Q: A methionine ends the target's chain, an oily side chain at a site otherwise rich in charges. What is this protein, and what sits against it?

A: It is a DUF1090 domain-containing protein from Jeongeupia sp. HS-3, possibly just one domain, and its partner is a 67-residue minibinder. Every structure and change in binding here is predicted, not measured.

Q: Here is the target: MKSRVALMSLSGFLIVGMANAAGEVCTAKISDIENQIRQAREQHNDNRVQGLETALQQTRANCSEAGEQAKLEQRRADANAEVAEAQRDVSKAQRTLDQAKSEGRSAKKIADRQQKLDKAQRKLSERKAELKALGSM

And the starting binder: SAKREQTTDMILGRFLSDAQRARRVLVARGRENGSTPSEVEDAYRAVVRILARQSGRQLKRALAALD

Predicted complex (target, then binder):
């Protein structure tokens, strides 16, 4: 947000950050990488500095608001596919558990299948939370 | 090897920048929506899990290309 209280000084506050929102995304990414470079130099980590300088050059050359929005939409699509995969994993684990029960398998085998179902359900819950969080971006 | 370390640092640097941006966006959206600090932190952690998985795949591909 670049707007300031209207009764304030005219100097330094005329540029509305909304026109800079596209540039602000990329400017912020560049600043983030520059901060990492400063930290790596303070630690005398030359290899890290060189890797980060490559990332900085690529970001300066390639970052755009449209590109960042497209990446977000692709991440949302990928997250949605991961929810579908996790749902299929839950369905498979449920069927395997049900089959073990109907076959009268040992208590140990049934408990093993229950643990696999529980793990698949936790994974599904995580994938759903991830999809929801990407929606809030 | 120096090439592998530099590649790792490049991809990690981009991941950390993406994570820092995600935090700023989610904090701002949480203020707009009246979210609690805990809800914002949970959303941030969920986005970081996605970013980390994607960065890991990118790193694996980038290191394979150095062979």
């Amino acid at each position: 947000m670049k707007s300031r209280v209207a009764l304030m000084s005219l100097s330094g506050f005329l540029i509305v950050g909304m026109a800079n929102a596209a540039g602000e995304v990329c400017t912020a990414k560049i600043s983030d990488i520059e901060n990492q470079i400063r930290q790596a130099r303070e630690q005398h980590n030359d290899n890290r500095v060189q890797g980060l300088e490559t990332a900085l050059q690529q970001t300066r050359a390639n970052c755009s608001e449209a590109g960042e929005q497209a990446k977000l939409e692709q991440r949302r699509a990928d997250a949605n596919a991961e929810v579908a995969e996790a749902q299929r994993d839950v369905s498979k684990a449920q069927r395997t558990l049900d089959q073990a029960k109907s076959e009268g398998r040992s208590a140990k085998k049934i408990a093993d299948r229950q643990q696999k179902l529980d793990k698949a359900q936790r994974k599904l819950s995580e994938r759903k939370a991830e999809l929801k969080a990407l929606g809030s971006m | 090897s120096a090439k592998r370390e530099q590649t790792t640092d490049m991809i990690l640097g981009r991941f950390l920048s993406d994570a820092q941006r995600a935090r700023r966006v989610l904090v701002a959206r949480g203020r707009e929506n009246g979210s609690t600090p805990s809800e914002v932190e949970d959303a941030y952690r969920a986005v970081v899990r996605i970013l980390a998985r994607q960065s890991g795949r990118q790193l694996k591909r980038a290191l394979a290309a150095l062979d």

How do they meet?

A: The binder's first helix runs past the target's Asn47, Arg48, Gln36 and Asp32 toward that methionine, Met137. Its second helix faces the target's Arg75, Glu82, Glu130 and Leu134. Each mutant edits the working design, meaning the best binder so far.

Q: True or false: the D9L mutant binds less tightly than the starting design.

A: True, it is predicted to bind less tightly. Asp9, in the binder's first helix, forms a salt bridge with the target's Arg48 and a hydrogen bond to its backbone. Leucine can do neither and finds no lasting partner. The binder shifts, and its Glu5 and Gln6 lose hydrogen bonds too. This spot seems to need an acid, and Asp9 stays.

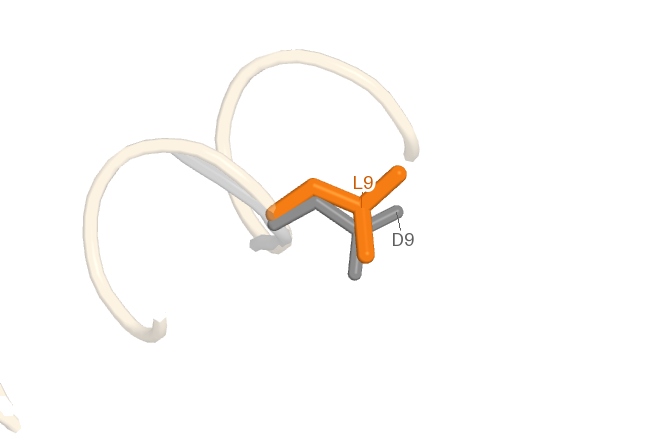
D9L with the two binders superimposed and no target residue near enough to draw; close-ups show old side chains in gray, new ones in orange and target residues in blue. Throughout, dashed lines are the polar contacts of just the one model drawn; a bond that most other predictions lack is treated as absent in the text.

Q: Suppose V25I were present. Would this become a poorer binder?

A: No, it is predicted to be about as good as before. Val25, farther along the binder's first helix, rests against the target's Met137, and isoleucine does the same. The extra carbon finds no new partner, so valine stays.

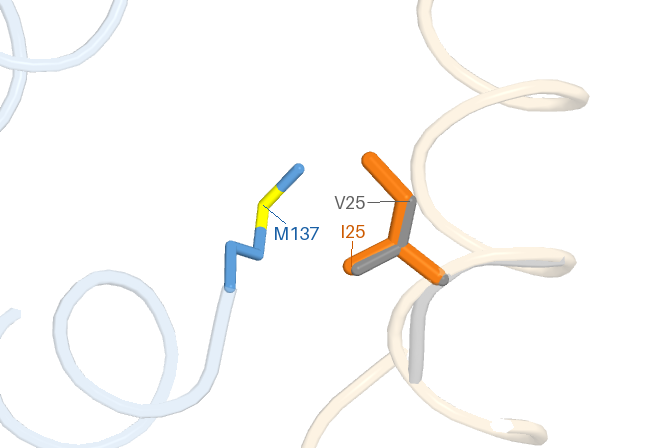
V25I beside the target's Met137.

Q: Briefly: Q6Y/L26I and binding?

A: The pair greatly impairs predicted binding and is dropped. The binder's Gln6 lies against the target's Asn47 and hydrogen-bonds to Gln50. Tyrosine gives up both interactions, lying instead across the target's Gln50, Gly51 and Thr54. At the helix's other end, the binder's Leu26 touches the target's Ser136 and Met137, while isoleucine reaches only Met137. Either edit could be responsible.

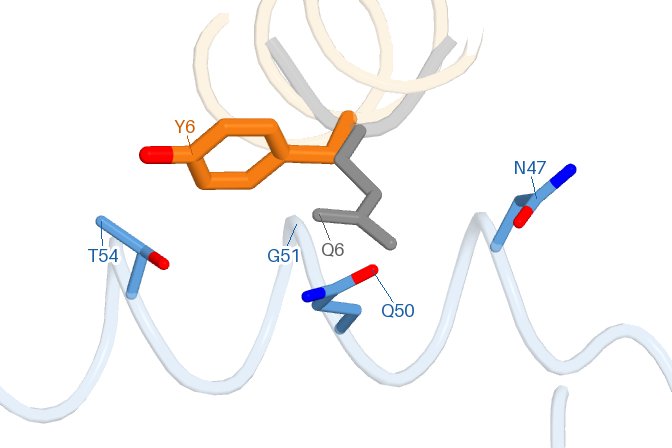
Q6Y with the target's Asn47, Gln50, Gly51 and Thr54.

Q: Q20Y/A46E: good idea or bad idea for binding?

A: Bad idea; predicted binding drops. The binder's Gln20 leans on the target's Asp32, but tyrosine only grazes Asp32 and Lys29. Ala46, in the binder's second helix, sits against the target's Glu130, whereas glutamate holds no contact, and the binder docks differently. Repulsion between the acids is plausible, though neither edit is tested alone. Neither is kept.

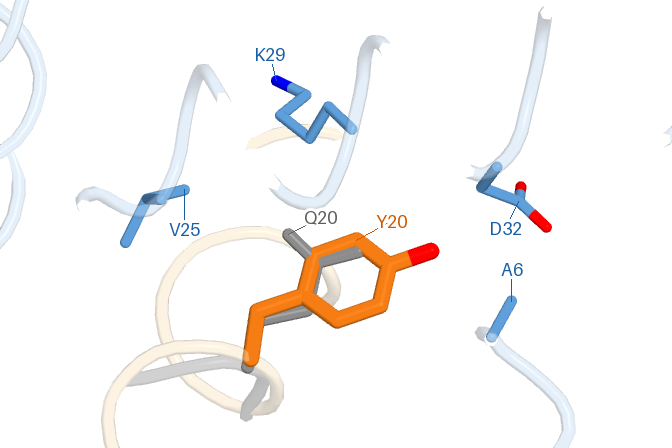
Q20Y, with the binders superimposed, near the target's Val25, Lys29 and Asp32.

Q: Evaluate how A2E/V25A compares with the working design.

A: It probably matches it in predicted binding. The binder's position 2 only brushes the target's Asn47, and as glutamate also Gln50. Alanine at 25 still reaches the target's Met137, so that contact appears to tolerate several sizes of nonpolar side chain. The working design is unchanged.

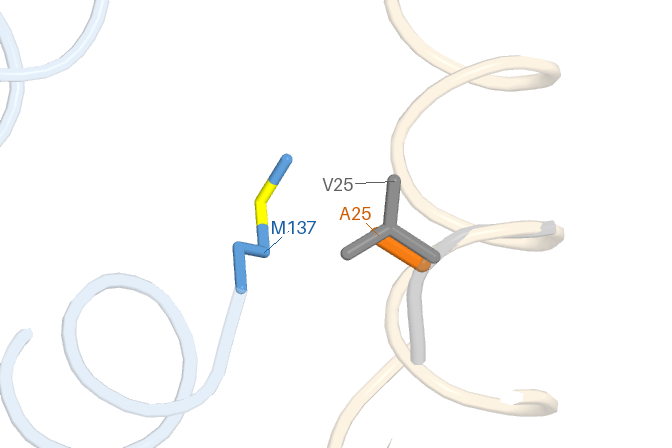
V25A beside the target's Met137.

Q: True or false: the L12I mutant binds less tightly than the working design.

A: False; predicted binding is roughly equal. Either side chain at this first-helix position only skims the target's Arg48, so moving the branch point probably matters little. The binder keeps Leu12.

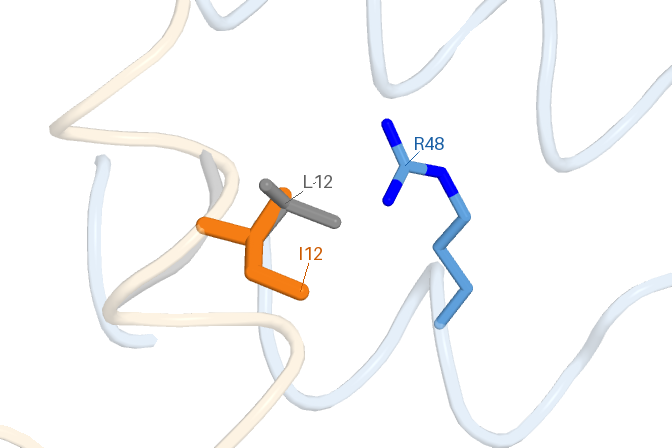
L12I near the target's Arg48.

Q: Suppose the binder carried L16E. Would it bind more poorly?

A: No, it is expected to bind about as well. The binder's Leu16 lies against the target's Gln36. Glutamate preserves that contact and adds a salt bridge to the target's Arg48, yet brings no clear gain. The cost of pulling charged groups away from water may cancel the attraction. Leucine stays.

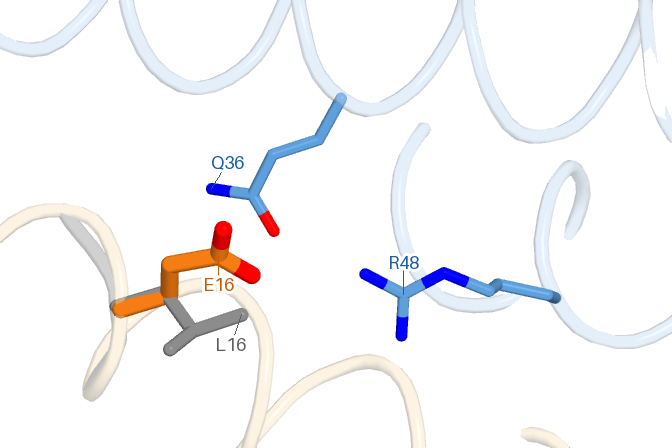
L16E with the target's Gln36 and Arg48.

Q: Briefly: what does I50F do to binding?

A: It improves predicted binding. Ile50, in the binder's second helix, touches the target's Glu130 and Leu134. Phenylalanine keeps both and reaches across to Arg75, Asp78 and Ala79 on a neighbouring target helix. The broad ring probably fills space that isoleucine leaves open, since even charged residues offer carbon surfaces to lie against.

Nearby, the binder's Gln54 switches its hydrogen bond from the target's Arg75 to Asp78, and the binder's Arg21 gains a salt bridge to the target's Glu68. This mutant becomes the working design.

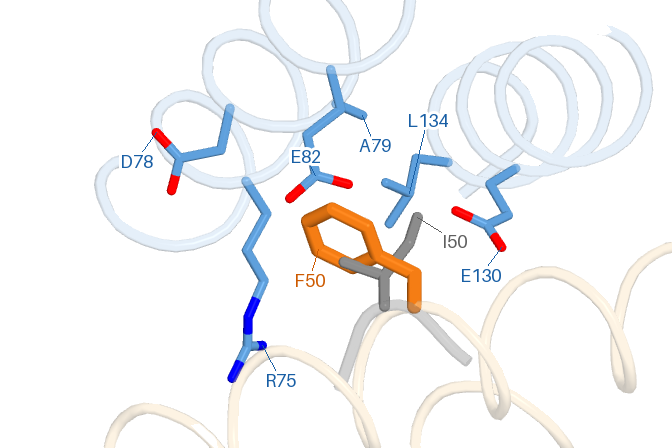
I50F among the target's Arg75, Asp78, Ala79, Glu82, Glu130 and Leu134.

Q: Is R53S a good idea or a bad one?

A: Bad idea; predicted binding falls sharply. Arg53, about a helical turn beyond the binder's Phe50, bridges the target's Glu82 and Glu130 and lies against Arg127 despite their like charges. Serine has neither the reach nor the charge to replace it. The mutant yields no reliable docking arrangement, so its new contacts cannot be described. Arginine stays.

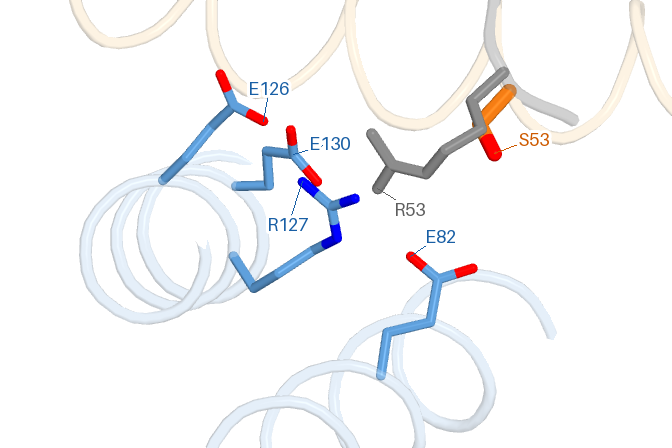
R53S, placed on the working design's pose, with the target's Glu82, Glu126, Arg127 and Glu130.

Q: How does G13D/L26Q measure up against the working design?

A: It probably underperforms it in predicted binding. The backbone of the binder's Gly13 hydrogen-bonds to the target's Gln36. Aspartate loses that bond, perhaps because a side chain hinders close approach, and the binder's Asp9 loses its bond to the backbone of the target's Arg48. Glutamine at 26 trades leucine's snug contact with the target's Ser136 and Met137 for hydrogen bonds to Ser136 and the Ala133 backbone. The effects cannot be separated, and both edits are dropped.

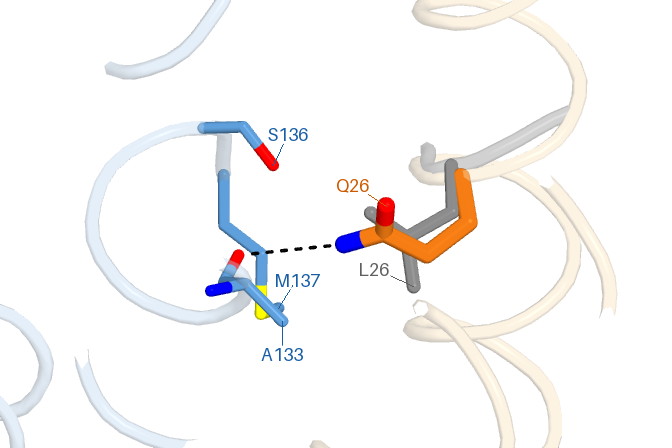
L26Q, with the binders superimposed, beside the target's Ala133, Ser136 and Met137.

Q: True or false: Q20A/R53K binds less tightly than the working design.

A: True, it is predicted to bind far less tightly. Alanine at the binder's position 20 loses touch with the target's Asp32. Lysine at 53 retains the positive charge, but pairs with the target's Glu126 instead of Glu82 and Glu130, and the binder sits differently. Arginine's wide, forked tip may span those acids in a way lysine cannot, although Q20A could share the blame. Neither edit is kept.

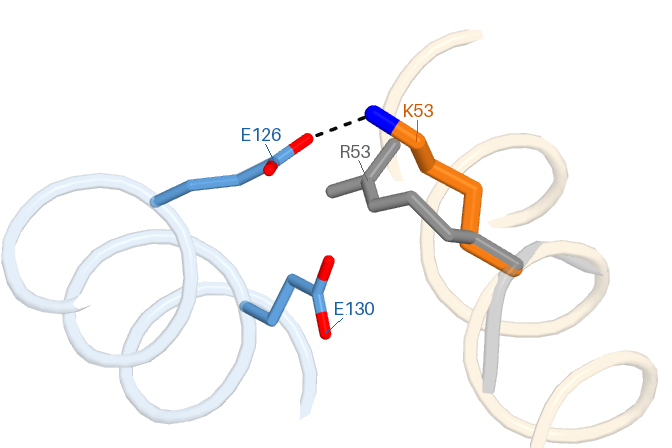
R53K, with the binders superimposed, near the target's Glu126 and Glu130.

Q: Suppose A22M/A46G were present. Would the binder be poorer?

A: Yes, poorer by prediction. Methionine at the binder's position 22 keeps alanine's contact with the target's Met137 and adds Arg75. Glycine at 46, however, loses alanine's close fit against the target's Ala129 and Glu130, and the binder's adjacent Val47 lets go of the target's Leu134 and Met137. Glycine may loosen the second helix, or methionine may crowd its surroundings. Both alanines stay.

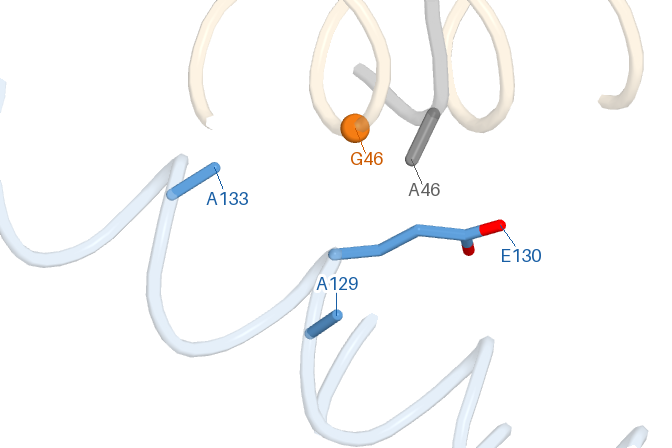
A46G with the target's Ala129, Glu130 and Ala133.

Q: Briefly: R24T/L51F and binding?

A: No clear effect is predicted. Threonine gives up the salt bridge between the binder's Arg24 and the target's Asp32. Phenylalanine at 51 leans on the target's Arg75 just as leucine does, so this ring gains no new partners. Polar contacts elsewhere rearrange, perhaps compensating for the lost bridge. The pair is not carried forward.

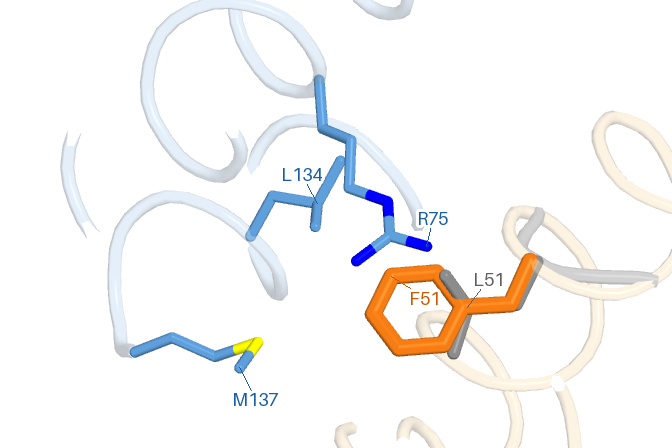
L51F near the target's Arg75, Leu134 and Met137.

Q: R53Y: good or bad for binding?

A: Bad; computed affinity drops steeply. Tyrosine is large but uncharged, and it replaces none of the binder arginine's links to the target's Glu82 and Glu130. It settles on no partner, the binder shifts, and even the first helix loses contacts. Alongside serine and lysine, this suggests that neither bulk nor charge alone is enough at 53. Arginine remains.

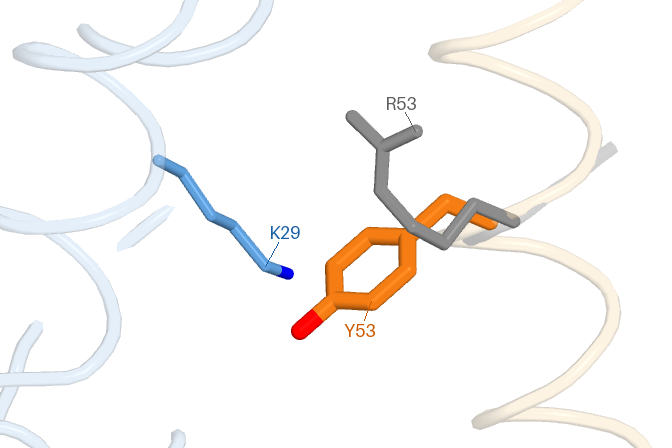
R53Y, with the binders superimposed, and the target's Lys29.

Q: Evaluate D9E/Q20R against the working design.

A: It probably outperforms it in predicted binding. Glutamate at the binder's position 9 loses the backbone hydrogen bond but, unlike leucine earlier, keeps the salt bridge to the target's Arg48. Arginine at 20 turns glutamine's simple contact with the target's Asp32 into a salt bridge. Meanwhile, the binder's Asp18, Arg21 and Arg24 lose bridges to the target's Lys29, Glu68 and Asp32, respectively.

The charges suit their partners, but the contacts do not fully explain the gain, and neither edit can claim it alone. Both join Phe50 in the working design.

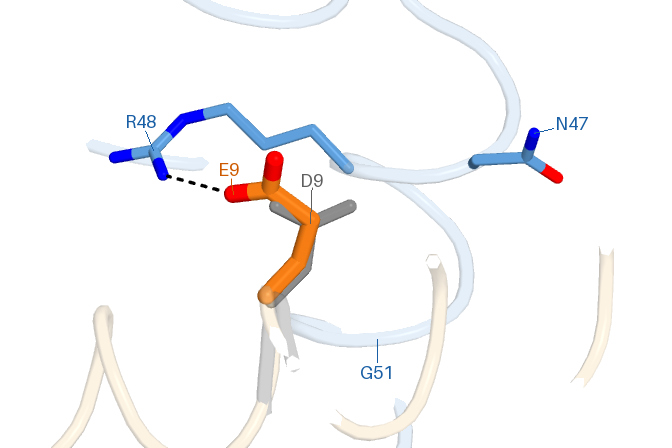
D9E with the target's Asn47, Arg48 and Gly51.

Q: True or false: A2E/R20L binds less tightly than the working design.

A: False; the predictions are roughly equal. The binder's position 2 again only brushes the target's Asn47. Leucine at 20 rests against the target's Asp32 without a salt bridge, while the binder's Asp18, Arg21 and Arg24 recover theirs. Arginine at 20 therefore seems replaceable, perhaps because Arg24 can take over. The working design keeps Ala2 and Arg20.

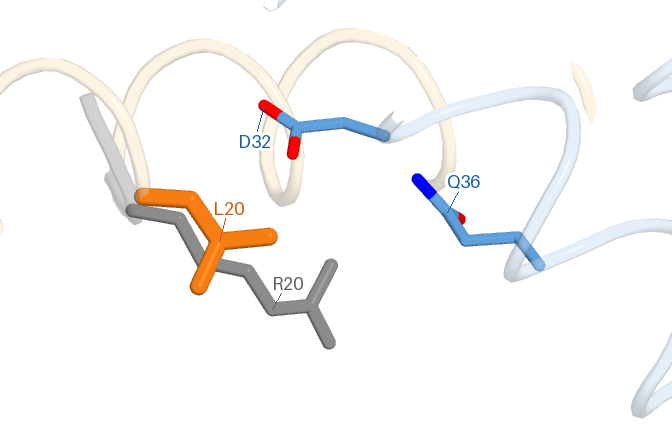
R20L beside the target's Asp32 and Gln36.

Q: Suppose R29I were present. Would that make a poorer binder?

A: No, predicted binding is about as good as before. Arg29, late in the binder's first helix, makes only glancing contact with the target's Ser136 and Met137. Isoleucine settles against Met137, but the binder's Leu26 loses Ser136, which may offset any benefit. The edit is not kept.

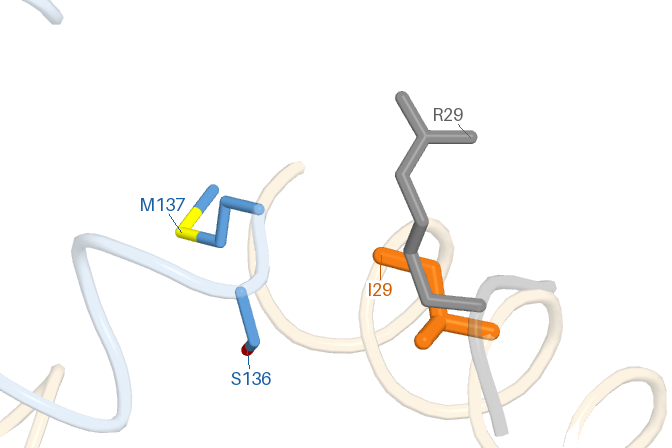
R29I beside the target's Ser136 and Met137.

Q: Which design comes out best overall?

A: The one carrying D9E/Q20R/I50F, which is predicted to bind far better than the start, with a confidently modelled interface.

Its sequence is: SAKREQTTEMILGRFLSDARRARRVLVARGRENGSTPSEVEDAYRAVVRFLARQSGRQLKRALAALD

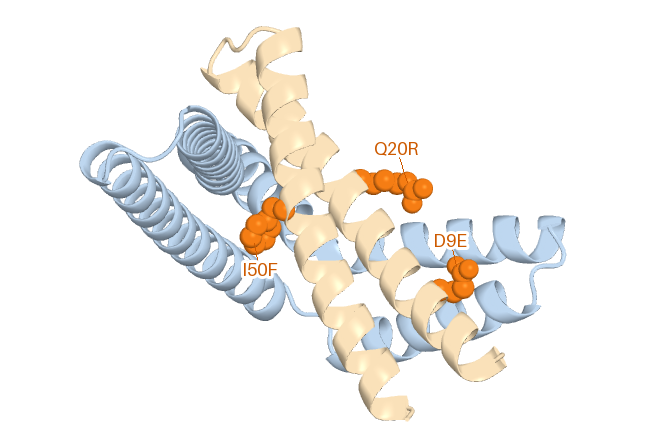
The whole final complex, with the target in pale blue, the binder in pale orange and side chains that differ from the start as orange spheres.

Q: What does this target want from a binder?

A: On the binder's second helix, the predictions favor arginine at 53, spanning the target's Glu82 and Glu130, and phenylalanine at 50, reaching from the target's Leu134 across to Ala79. On the first helix, they favor an acid at 9 facing the target's Arg48. Glutamate there, together with arginine at 20 facing the target's Asp32, gives the best modelled result, although position 20 also appears to accept leucine.

Nonpolar binder residues at 22, 25, 26 and 47 surround the target's Met137, with latitude in size at 25. With less certainty, because the evidence comes from paired edits, the predictions favor keeping the binder's Gln6, Gly13, Leu26 and Ala46.

Above all, they argue against replacing the binder's Arg53 or putting leucine in place of the acid at 9. Adding a salt bridge at 16 or a nonpolar contact at 29 brings no clear predicted gain.